# A nanobody against a MIP18 family-like protein

Our starting design was a nanobody of 118 residues, modelled against a MIP18 family-like domain-containing protein from Hyphomicrobiales. It sat across a patch of helices and loops, using all three CDRs and part of its framework.

Target sequence: MFPMPAHKISRSAILAALRDIEDPELGTDIVELGLIYAVGISEDGAVRIEMTTTTRFCPVSAFIAEAVKVRTDAVDGVSATIVEMVYDPAWSPEMMGRLPRE

Starting nanobody: QWQLVESGGGLVQAGGSLRLSCTASGFSISDYIMGWYRQTAGNEREWVAFIGDDGSTAYADSVKGRFTISRDNAKNTVYLQMNSLKPEDTAVYYCATLDEVTLRILSWGQGTPVTVSS

Numbering runs sequentially along each chain, without an antibody scheme. All the structures and binding effects here came from computation, and none was measured.

On one side of the site, the binder's I33 in CDR1 and F50 and A58 in CDR2 gathered around the target's F63, with F50 also reaching target P24 and V60. From the framework, W47 lay against target E25, P59 and V60, and Y37 hydrogen-bonded to the backbone of target P24.

CDR3 covered the other side. Its V101 rested on target V70 and R71, and its L103 sat among target I21, P24, I64 and A67. Its T102 and R104 met the target's acidic D20 and E22.

Each mutant was made from, and compared with, the best design up to that point, which we'll call the parent.

## CDR3 and CDR2 along the target helix

We begin in CDR3 with V101->S, which was predicted to strengthen binding greatly. Serine lay against target V70 and R71 just as valine had, and the binder's Y37 lost its hydrogen bond to target P24, so the contacts offered no clear explanation. A small polar side chain may simply have suited a spot beside a charged arginine. This mutant became the parent.

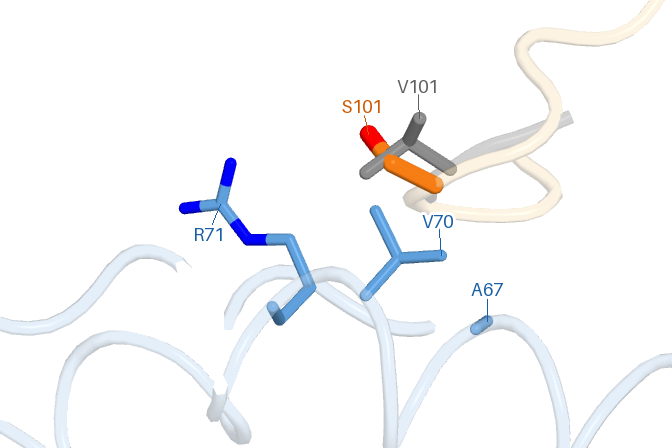
V101->S near target A67, V70 and R71, with the old side chain in gray, the new one in orange and target residues in blue. Each close-up shows one of several predicted models, with close polar atoms joined by dashes; the text goes by what most predictions agree on, which may be fewer bonds.

Next came I51->Y/D53->V in CDR2, and together they were predicted to strengthen binding. Neither position kept steady contact with the target, before or after. An effect on the loop's shape or charge was possible, but we can't say which change mattered. Both were carried forward.

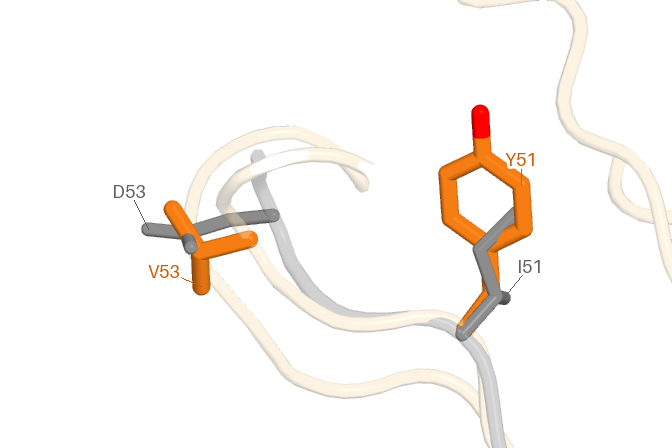
I51->Y/D53->V, with no target residue near enough to be drawn.

With F50->W/S56->G, also in CDR2, predicted binding stayed about the same. Tryptophan covered target P24, V60 and F63 as phenylalanine had, while position 56 only grazed F63 either way. The binder's W47 lost its contact with target E25. The hydrophobic patch seemed to accept a larger ring, at least alongside the glycine, and the parent was kept.

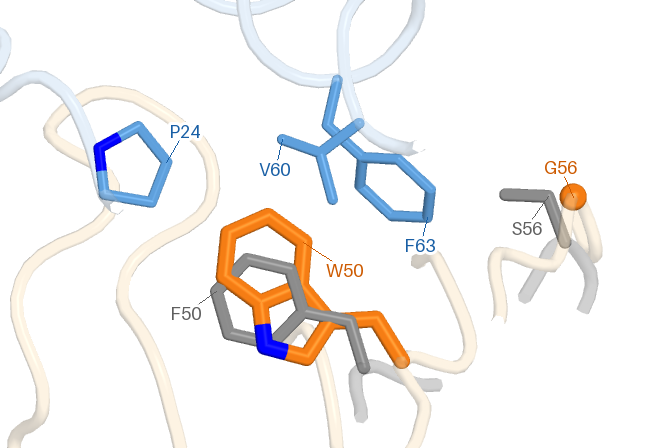
F50->W/S56->G with target P24, V60 and F63.

## CDR3 and the target's charged residues

T102->I was predicted to weaken binding sharply. Threonine had rested against target D20 and made a backbone-to-backbone hydrogen bond with target E22. Isoleucine kept both and also reached target R71, so no lost contact accounted for the result. Perhaps a larger, wholly nonpolar side chain sat poorly between charged residues that prefer water or polar partners. Threonine stayed.

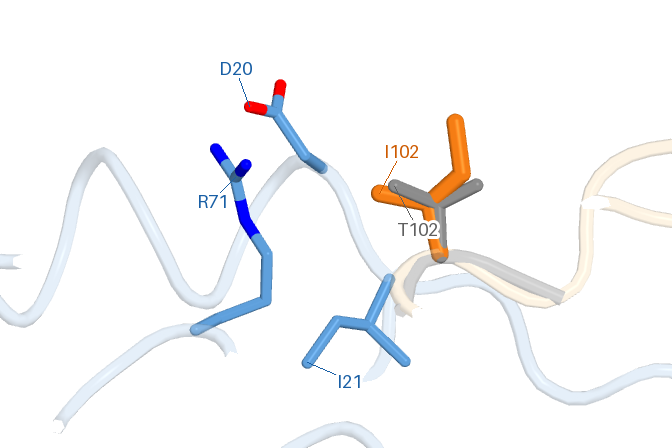
T102->I with target D20, I21 and R71.

One residue earlier, S101->L weakened predicted binding. Serine had contacted target V70 and R71, whereas leucine kept only V70. The binder's R104 gained a hydrogen bond to the backbone of target R19, evidently too little to compensate. Valine and leucine had now both fared worse than serine, suggesting that hydrophobic bulk was unwelcome here, and serine was retained.

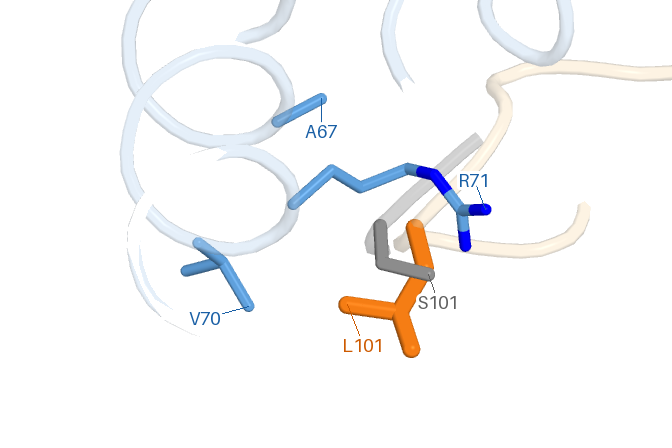
S101->L beside target A67, V70 and R71.

Then came R104->A, and with it a large predicted weakening of binding. Arginine had hydrogen-bonded to the backbone of target D20 and lain along target E22, forming a salt bridge with it. Alanine, short and uncharged, hardly reached E22. Elsewhere, binder L103 lost contact with target F63, although binder Y37 regained its bond to target P24. The likeliest cost was leaving an acidic patch without its positive partner. The change was dropped.

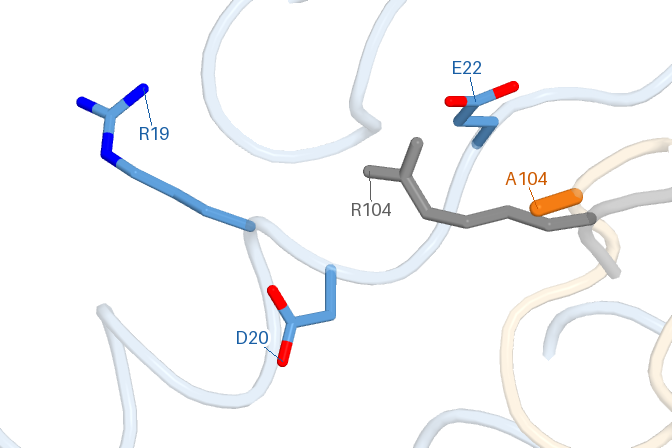
R104->A with target R19, D20 and E22.

E100->P, earlier in the same loop, was predicted to strengthen binding. The binder's glutamate had sat close to target E66, negative charge beside negative charge. Proline carried no charge and merely brushed target A67. Relief of that repulsion was a plausible reason, and proline may also have stiffened the loop. Notice that the gain needed almost no new contact. This mutant became the parent.

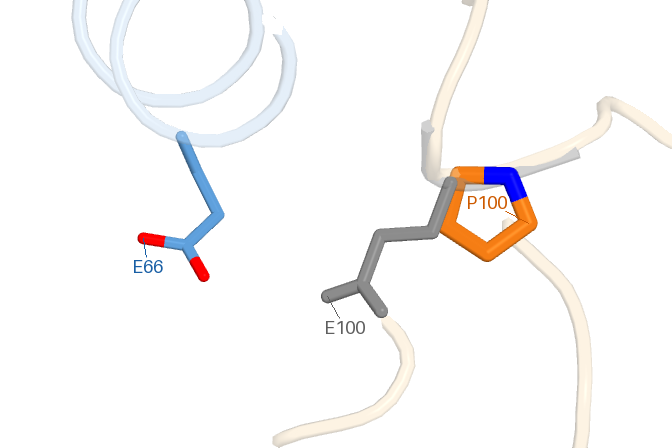
E100->P with target E66.

L106->I, toward the end of CDR3, left predicted binding essentially unchanged. Neither side chain had a lasting contact with the target, so the swap between similar hydrophobic residues had little to disturb. Leucine stayed.

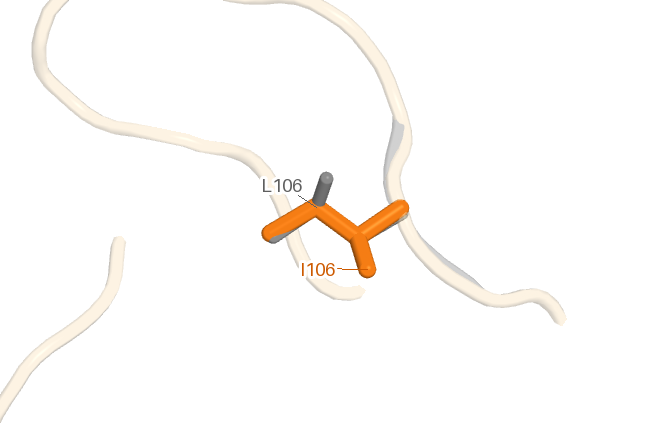
L106->I, with no target residue within drawing range.

R104->A was then made in the parent carrying P100, and it was again predicted to weaken binding greatly. Here arginine had hydrogen-bonded to the backbones of target R19 and D20, lain against D20 and E22, and made its salt bridge with E22. Alanine held no steady contact at all. Seeing this in two backgrounds supported the idea that arginine's reach and charge anchored this side of the site, and it remained in place.

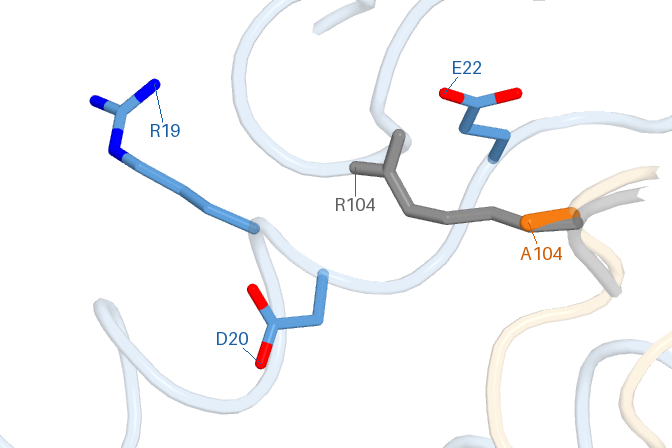
R104->A shown against target R19, D20 and E22.

For T102->Y, the prediction was much weaker binding. Tyrosine preserved the contact with target D20 and the backbone bond to target E22, and it both touched and hydrogen-bonded to target R71. But the binder's R104 lost its bond to target R19 and its packing against E22. Isoleucine and tyrosine had each reached R71 and each fared badly, so excess size was a more likely common cause than polarity alone. The parent kept threonine.

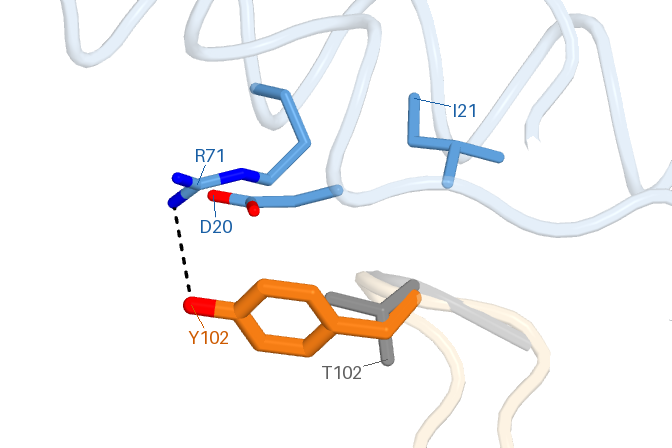
T102->Y among target D20, I21 and R71.

## The rim and the hydrophobic centre

Back in CDR2, V53->I made no appreciable difference to predicted binding. Like valine, the slightly longer isoleucine found no steady partner on the target, and it wasn't carried forward.

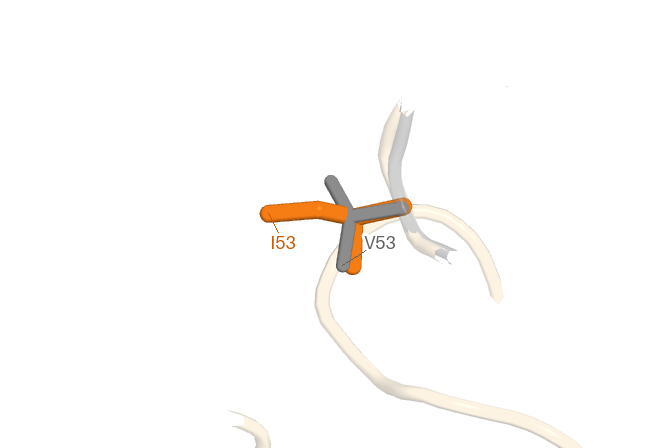
V53->I, with no target residue close enough to show.

The CDR3 pair L98->F/S101->A was predicted to weaken binding substantially. Position 98 had no stable target contact in either form, and alanine at 101 skimmed target I21, A67, V70 and R71, as serine did in this parent. The contacts therefore didn't explain the loss. The new ring might have reshaped the loop, or the serine hydroxyl might have mattered, but the two changes weren't tested separately. Neither was kept.

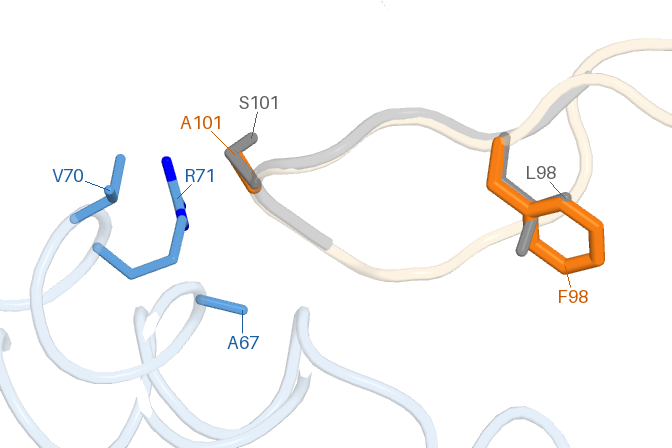
L98->F/S101->A with target A67, V70 and R71.

I33->V/G52->L, spanning CDR1 and CDR2, greatly weakened predicted binding. In the parent, I33 leaned on target F63 and G52 lay just at its edge. The mutant couldn't be placed reliably on the target, leaving no new contacts to interpret. Shortening residue 33 could have loosened the fit, or leucine could have crowded a space that suited glycine. The pair was set aside.

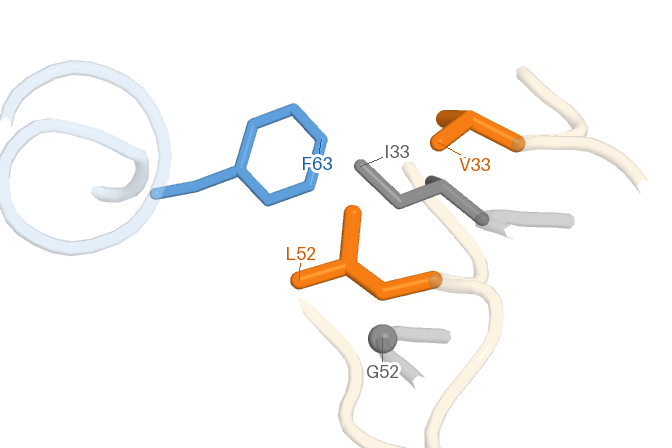
I33->V/G52->L with target F63.

With L103->Y/R104->Q in CDR3, binding was predicted to be far weaker. Leucine had nestled against target P24, F63 and I64, while arginine engaged target R19, D20 and E22. Again, no trustworthy bound arrangement emerged. Glutamine lacks arginine's charge, which fitted the earlier alanine results, and tyrosine may have been too large for leucine's place, though its share couldn't be separated. The parent stood.

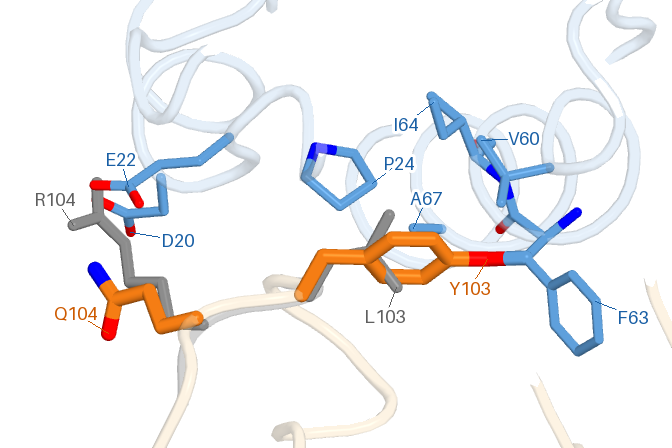
L103->Y/R104->Q with target D20, E22, P24, V60, F63, I64 and A67.

## CDR2 against the target's V60 and F63

A58->M was predicted to weaken binding by a wide margin. Alanine had sat directly against target F63, and methionine kept that contact while extending to target V60 and A62. More hydrophobic contact might sound helpful, but if the surfaces already met closely, a long side chain could have strained the fit. Alanine stayed.

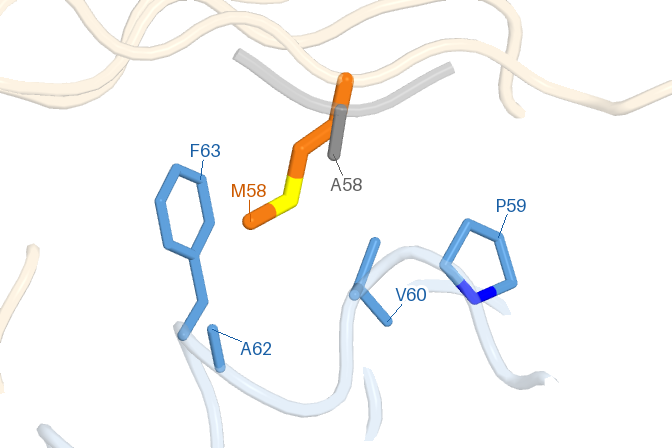
A58->M with target P59, V60, A62 and F63.

A58->Y/Y59->W also brought a steep fall in predicted binding. Tyrosine at 58 still lay against target F63, and the binder's residue 59 only grazed target P59 with either ring. Binder Y37 recovered its hydrogen bond to the backbone of target P24. Crowding at 58 would agree with the methionine result, although the tryptophan may have contributed. Both changes were dropped.

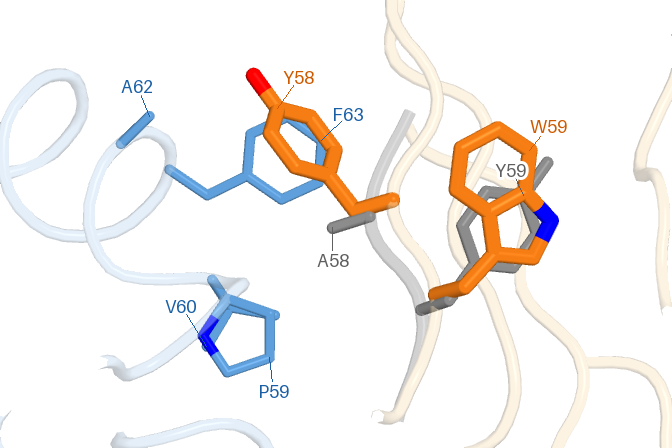
A58->Y/Y59->W near target P59, V60, A62 and F63.

Next door, T57->M was predicted neither to strengthen nor to weaken binding noticeably. Both side chains made only glancing contact with target F63, and binder L103 picked up a contact with target I21. Position 57 seemed to have room for extra length without profiting from it, so the parent was unchanged.

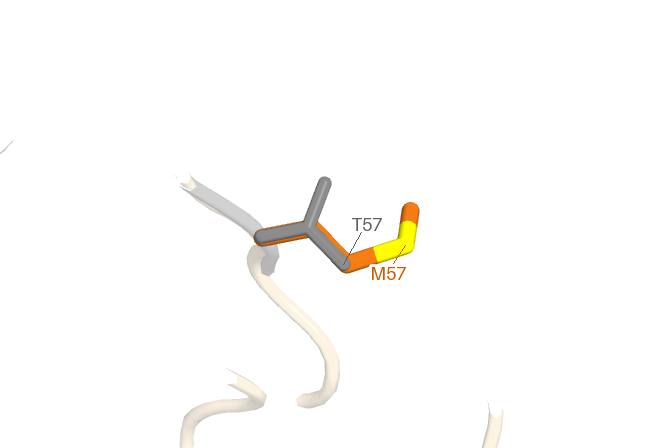
T57->M, with no target residue near enough to appear.

F50->M left predicted binding about level with the parent. Methionine met target P24, V60 and F63, the same residues that phenylalanine and tryptophan had covered. This suggested that the patch needed a sizeable hydrophobic partner, with or without an aromatic ring. Phenylalanine was retained.

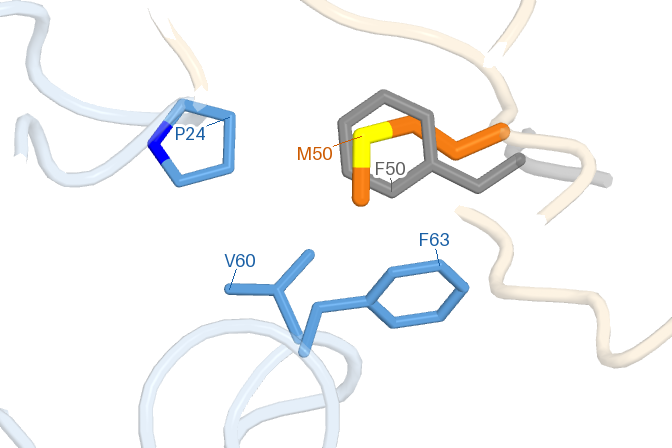
F50->M against target P24, V60 and F63.

## The interface as a whole

The best design of the series carried I51->Y/D53->V/E100->P/V101->S. It was predicted to bind far more strongly than the start, with a confidently modelled interface.

Final nanobody: QWQLVESGGGLVQAGGSLRLSCTASGFSISDYIMGWYRQTAGNEREWVAFYGVDGSTAYADSVKGRFTISRDNAKNTVYLQMNSLKPEDTAVYYCATLDPSTLRILSWGQGTPVTVSS

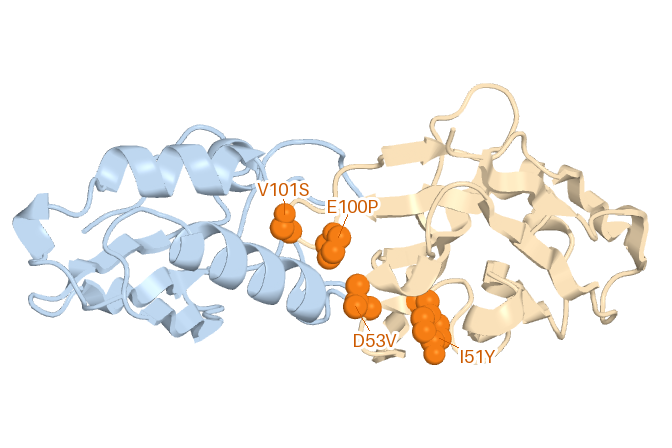
The whole final complex, with the target in pale blue, the binder in pale orange and the side chains that differ from the start as orange spheres.

So what did this target want? The predictions favored hydrophobic cover over its P24, V60, F63 and I64, supplied by the binder's I33, W47, F50, A58 and L103. Position 50 accepted different large hydrophobic side chains, whereas 58 did best as a small alanine. I33 and L103 were changed only in pairs and W47 never, so the case for them rested mainly on their contacts.

At the target's D20 and E22, the predictions favored a long, positive arginine at binder position 104 and a compact threonine at 102, whose backbone paired with the target's. Nearby in CDR3, they preferred a small polar serine at 101 and an uncharged proline at 100. The binder's Y51 and V53 helped as a pair, without steady contact.

The things to avoid, by these predictions, were a negative charge beside target E66, loss of the binder's R104, and added bulk at binder positions 58, 101 and 102, even when the larger side chain touched more of the target.